# Side-chain replacements in an antibody Fv against a helix-turn-helix protein

The target was a helix-turn-helix domain-containing protein from Intestinimonas: MSEGFLERLKRLRKARKLSQERLAEAIGISYSAYRRYESGERDMPLTVAVRLADLFQVSLDELAGRKG

The starting binder was an antibody Fv: VH: QVQLVESGGGVVQPGRSLRLSCAASGFTFSDYGMHWVRQTPDRGLEWVAIIDGNADDNFYADSVKGRFTISRDNYKNTLYLQMNSLRAEDTAVYFCARNPEGVPGDLTIGYWGQGTLVTVSS VL: DIQMTQSPSTLSASVGDRVTITCRASQSVLIFLAWYQQKPGKAPKLLIYKASNLQTGVPSRFSGSGSGTEFTLTISGLQPDDFVTYYCLQDLTGYTFGQGTKVEIK

The site comprised target residues Arg13, Lys14, Arg16, Glu21, Arg22, Glu25, Ala26 and Leu55 in helices, and Lys17, Leu18, Ser19 and Gln57 in loops. Binder residues are labelled heavy or light and numbered sequentially along each chain; unlabelled residues belong to the target.

Each step was compared with the best design so far, called the reference. All structures and binding changes were computed, and none was checked by experiment.

## Step 1: heavy N54D and D106P, light D91E

Heavy Asn54 had no stable contact. Heavy Asp106 and light Asp91 both formed salt bridges with Arg22, the former also lying near Glu25. Next to the starting design, the variant was predicted to bind better, and it became the reference.

Heavy Asp54 stayed free, heavy Pro106 grazed Glu21, and light Glu91 lay against Arg22, keeping a backbone hydrogen bond to it. Less repulsion from Glu25 may have helped, but no replacement was tested alone.

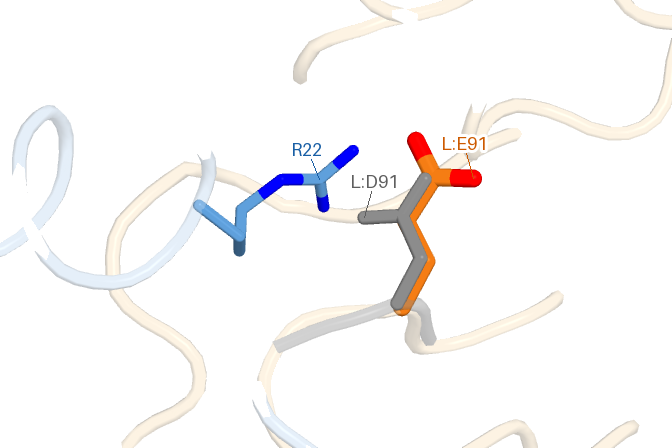
Light D91E beside Arg22, with the old side chain gray, the new one orange and the target blue. The close-ups each come from a single predicted structure, whose polar contacts are dashed; the text counts only contacts that most of the models share.

## Step 2: light G94P

Light Gly94, in CDR-L3, shared a main-chain hydrogen bond with Arg16. Predicted binding was severely impaired, and the reference stood.

The variant could not be placed reliably on the target. Proline lacks an amide hydrogen and restricts the backbone, either of which could have disrupted this pairing.

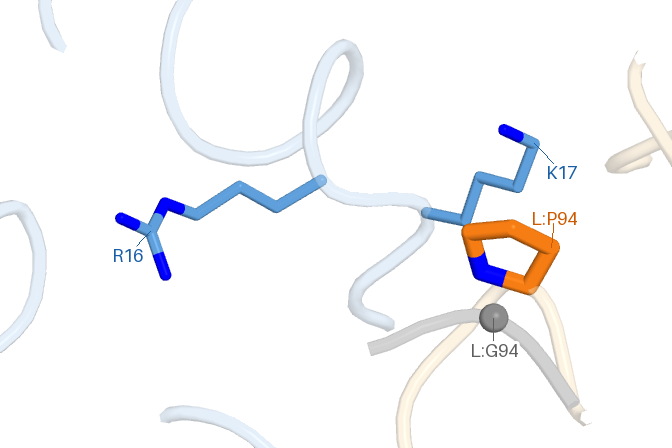
Light G94P laid onto the earlier pose, with Arg16 and Lys17.

## Step 3: heavy F59L and P106L, light L92S

Heavy Phe59, in CDR-H2, rested on Lys14, Lys17 and Leu18. Heavy Pro106 brushed Glu21, while light Leu92 brushed Leu18, Arg22 and Ala26. Had these replacements been adopted, the target would have been held far more weakly, according to the prediction.

No trustworthy complex emerged. Loss of the ring, a broad surface for the lysines' hydrocarbon stems, was one plausible cause.

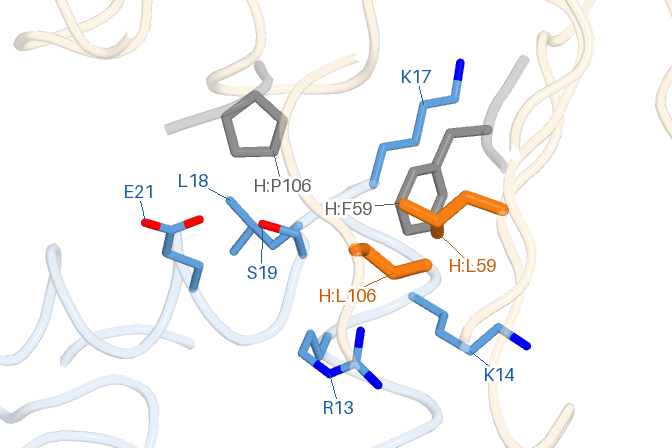
Heavy F59L and P106L with Lys14, Lys17, Leu18 and Glu21.

## Step 4: light T93M

Light Thr93, in CDR-L3, touched Arg16 and Leu18. When methionine was introduced, modelled binding improved, and the replacement was carried forward.

Light Met93 kept both contacts and reached Leu55, suggesting that a longer nonpolar side chain suited this leucine patch. Elsewhere, light Asp1 paired with Lys17, light Leu92 settled against Arg22 as heavy Leu107 lost its packing there, and the light Gly94 hydrogen bond moved from Arg16 to Lys17.

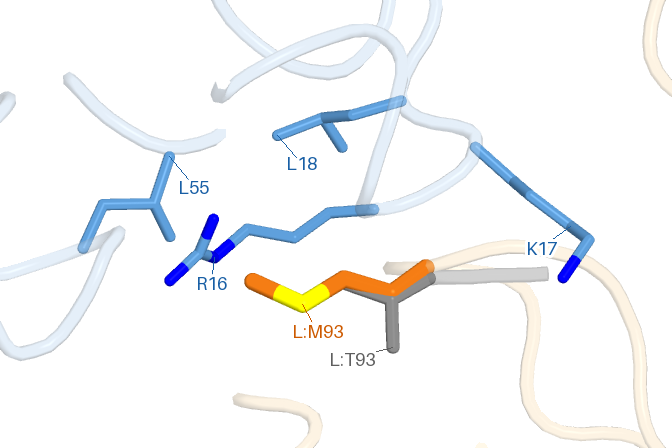
Light T93M with Arg16, Lys17, Leu18 and Leu55.

## Step 5: heavy D52S and D56E, light L92K

In CDR-H2, heavy Asp52 lay near the like-charged Glu21, and heavy Asp56 grazed Lys14. Light Leu92 leaned on Leu18 and Arg22. The computed outcome was a binder likely much looser than the reference, and it was set aside.

Its position on the target was uncertain. A lysine beside Arg22 may have exchanged nonpolar packing for repulsion.

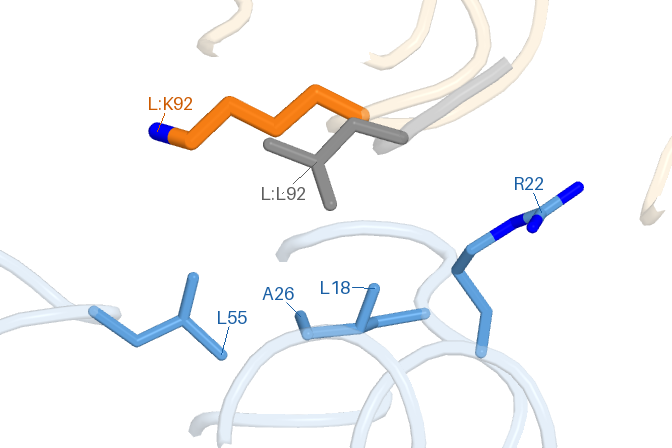
Light L92K laid onto the earlier pose, with Leu18, Arg22, Ala26 and Leu55.

## Step 6: heavy D54Y, light F32E

Heavy Asp54 had no lasting partner, whereas light Phe32, in CDR-L1, covered Arg22, Glu25 and Ala26. The prediction marked this variant as probably a far worse binder, and it was dropped.

No dependable structure resulted. Glutamate removed a flat surface from the target helix and may have brought negative charge close to Glu25.

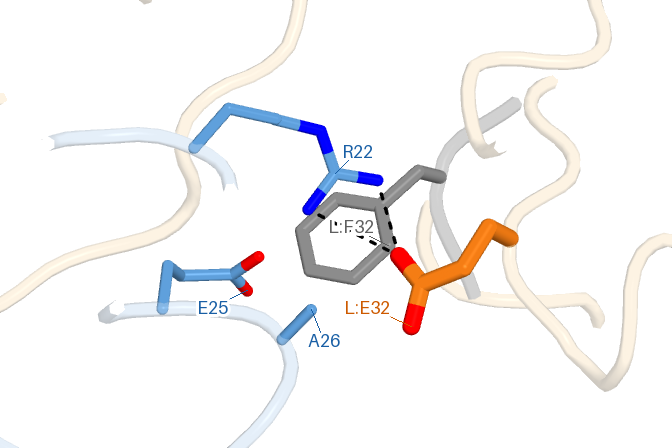
Light F32E with Arg22, Glu25 and Ala26.

## Step 7: heavy A55I and F59D

Heavy Ala55 made no regular contact, while heavy Phe59 lay across Lys14, Lys17 and Leu18. Next to the reference, the variant was predicted to bind far worse, and it was not kept.

The new contacts could not be established. Although an acid near lysines might seem attractive, a short aspartate probably could not replace the ring's packing.

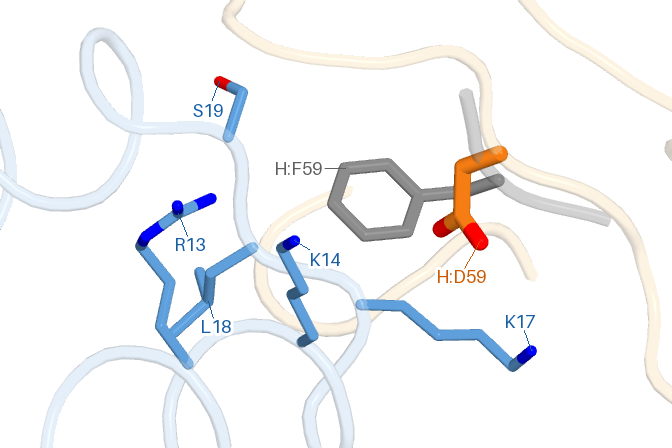
Heavy F59D with Arg13, Lys14, Lys17, Leu18 and Ser19.

## Step 8: light L30F, F32G and E91R

Light Leu30 touched Ala26, light Phe32 covered the same helix, and light Glu91 held Arg22 by a backbone hydrogen bond and, in this reference, a salt bridge. In computed binding, the variant was greatly impaired, so the reference remained.

No convincing arrangement was found. Removing the ring and facing Arg22 with another arginine could each have contributed.

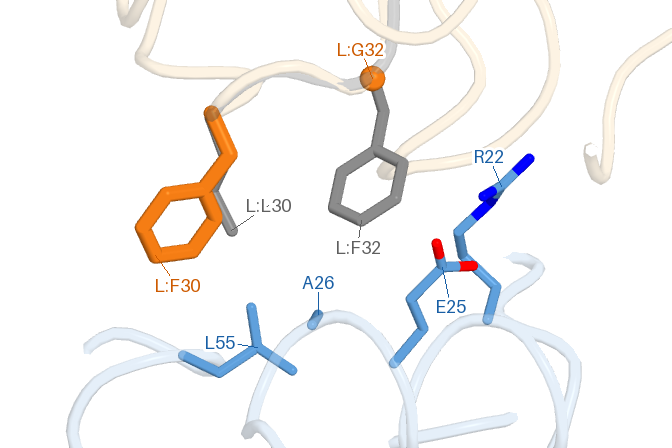
Light L30F and F32G laid onto the earlier pose, with Arg22, Glu25, Ala26 and Leu55.

## Step 9: heavy N58D and G105E

Neither heavy Asn58 in CDR-H2 nor heavy Gly105 in CDR-H3 touched the target consistently. With both replacements adopted, the target was expected to be held more tightly, and this became the reference.

Neither new acid found a steady partner, so direct contacts did not explain the gain. However, heavy Asp57 regained a salt bridge with Lys14, and heavy Leu107 returned to Arg22, adding a backbone hydrogen bond. Loop adjustment or general attraction to the basic site may have been responsible.

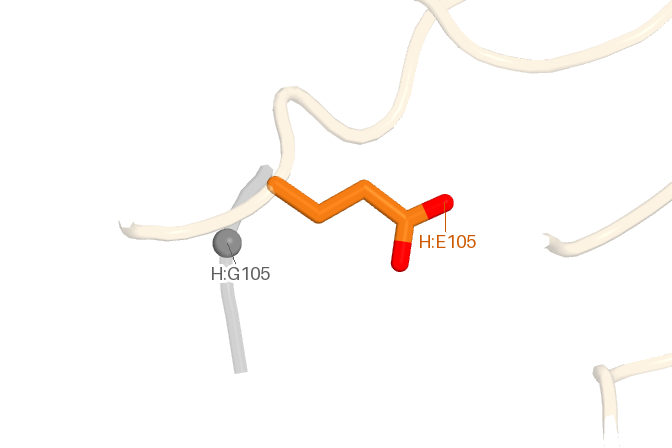
Heavy G105E, with no target residue near enough to draw.

## Step 10: heavy D57E, E101G and E105G

Heavy Asp57 bridged Arg13 and Lys14; heavy Glu101 and Glu105 had no stable contacts. When these replacements entered the reference, predicted binding declined, and they were discarded.

Heavy Glu57 kept Arg13 but exchanged Lys14 for a hydrogen bond to the Gln20 backbone. The glycines stayed free, heavy Pro106 pressed against Glu21, and heavy Leu107 lost its hydrogen bond. The longer acid may have fitted less well, or the lost negative charge may have mattered.

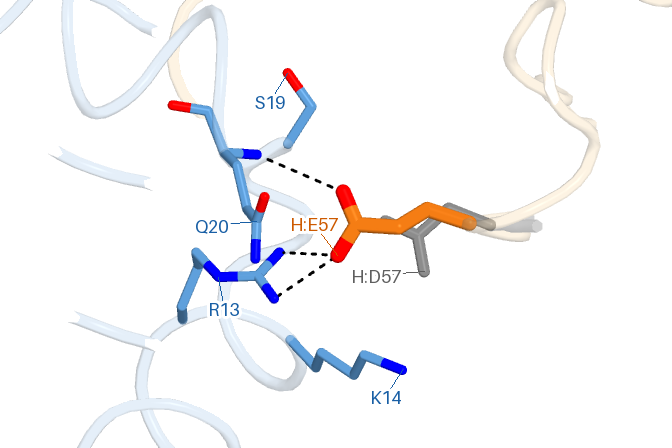
Heavy D57E with Arg13, Lys14, Ser19 and Gln20.

## Step 11: light F32W, K50Y and M93Q

Light Phe32 lay on Arg22, Glu25 and Ala26, light Lys50 in CDR-L2 paired with Glu25, and light Met93 touched Arg16, Leu18 and Leu55. The calculation indicated a much looser binder, leaving the reference in place.

Without a reliable complex, the cause remained open. Crowding by tryptophan, a lost salt bridge and a polar amide on the leucine patch were all candidates.

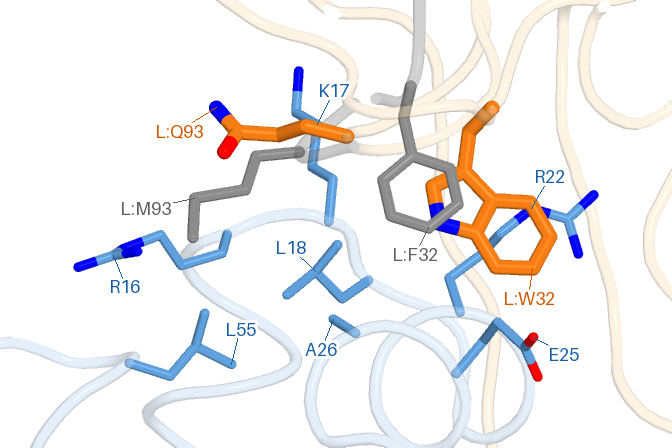
Light M93Q and F32W with Arg16, Leu18, Arg22, Glu25, Ala26 and Leu55.

## Step 12: heavy F59L and L107W, light K50R

Heavy Phe59 now spanned Lys14, Lys17, Leu18 and Ser19. Heavy Leu107 contacted Glu21 and Arg22, and light Lys50 paired with Glu25. By prediction this was probably a much poorer binder, and it was rejected.

Heavy Leu59 lost Leu18, heavy Trp107 kept the packing but lost the backbone hydrogen bond, and light Arg50 kept Glu25 while approaching the like-charged Arg22. The heavy Trp47 contact with Lys17, the heavy Asp57 bridge to Lys14 and the light Leu30 contact with Ala26 also disappeared. New salt bridges from heavy Asp58 to Lys14 and heavy Glu105 to Arg22 apparently could not compensate.

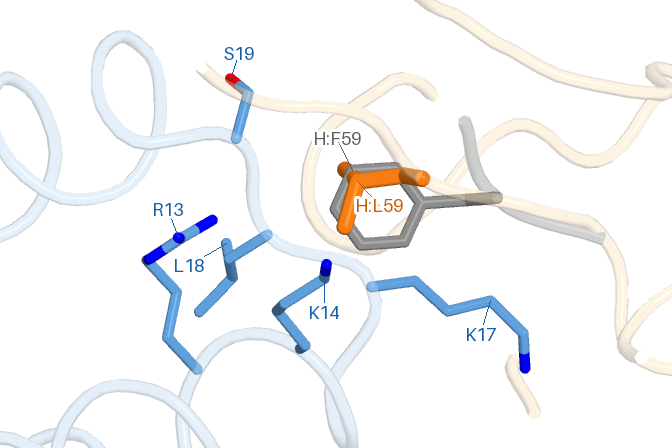
Heavy F59L with Arg13, Lys14, Lys17, Leu18 and Ser19.

## Step 13: heavy D57T and F59L, light L30I

Heavy Asp57 paired with Arg13 and Lys14, heavy Phe59 covered Lys14 and the following loop, and light Leu30 touched Ala26. Next to the reference, the variant bound far worse in the prediction and was not retained.

Heavy Thr57 had no steady partner and heavy Leu59 kept only Lys17, while light Ile30 still met Ala26. Heavy Trp47 and Leu107 lost contacts, and heavy Glu105 reached Arg22 but also neared Glu25. Reduced contact from CDR-H2 seemed the likeliest explanation.

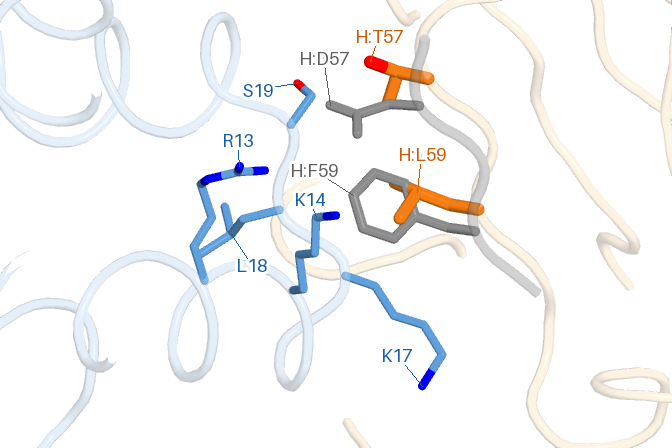
Heavy F59L and D57T with Arg13, Lys14, Lys17, Leu18 and Ser19.

## Step 14: heavy A55G and V103S

Heavy Ala55 in CDR-H2 and heavy Val103 in CDR-H3 both lacked persistent contacts. Modelled binding was impaired, and the reference was kept.

Heavy Gly55 stayed free, heavy Ser103 hydrogen-bonded to Glu21, and light Glu91 gained a salt bridge with Arg22. Heavy Leu107, however, lost both its packing and its hydrogen bond with Arg22, which may have outweighed those gains.

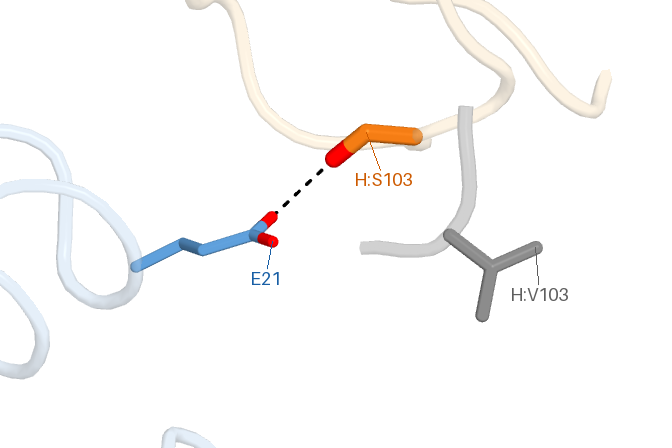
Heavy V103S beside Glu21, with the old binder laid onto the new pose.

## Step 15: heavy L107I, light F32D and L92K

Heavy Leu107, light Phe32 and light Leu92 all lay against Arg22. Had the replacements been adopted, the expected hold on the target would have been far weaker.

The model offered no credible placement. Changing three neighbours of Arg22, two of them to charged residues, probably disrupted the packing around it.

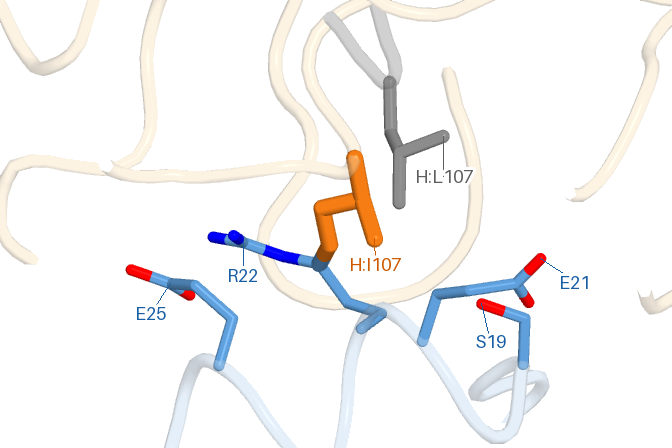
Heavy L107I with Ser19, Glu21, Arg22 and Glu25.

## The resulting design

The best design overall was the reference from step 9: VH: QVQLVESGGGVVQPGRSLRLSCAASGFTFSDYGMHWVRQTPDRGLEWVAIIDGDADDDFYADSVKGRFTISRDNYKNTLYLQMNSLRAEDTAVYFCARNPEGVPEPLTIGYWGQGTLVTVSS VL: DIQMTQSPSTLSASVGDRVTITCRASQSVLIFLAWYQQKPGKAPKLLIYKASNLQTGVPSRFSGSGSGTEFTLTISGLQPDDFVTYYCLQELMGYTFGQGTKVEIK

It carried heavy N54D, N58D, G105E and D106P with light D91E and T93M. It was predicted to bind far better than the start, with moderate confidence in the modelled interface.

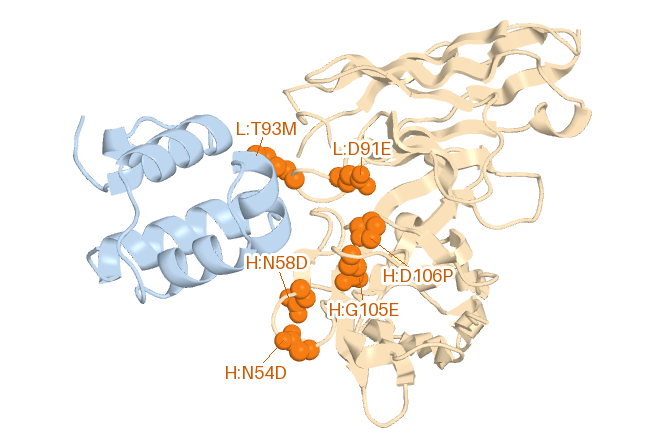
The whole final complex, with the target pale blue, the binder pale orange and side chains that differ from the start as orange spheres.

## What the target wanted from a binder

The predictions favored phenylalanine at heavy 59, against Lys14 and the Lys17 to Ser19 loop, and at light 32, against Arg22, Glu25 and Ala26. Every variant replacing either fared far worse, although each carried other replacements too. Single replacements gave the cleanest evidence, favoring methionine over threonine at light 93, where it reached Leu55, and glycine over proline at light 94, where the backbones paired.

The favored design also surrounded Arg22 with heavy Leu107, light Leu92 and the backbone of light Glu91. Its charges complemented the site: heavy Asp57 met Arg13 and Lys14, heavy Asp62 and light Asp1 met Lys17, and light Lys50 met Glu25.

The predictions disfavored combinations that put positive charge beside Arg22, replaced packing side chains with polar ones, or gained new polar contacts at the expense of existing packing.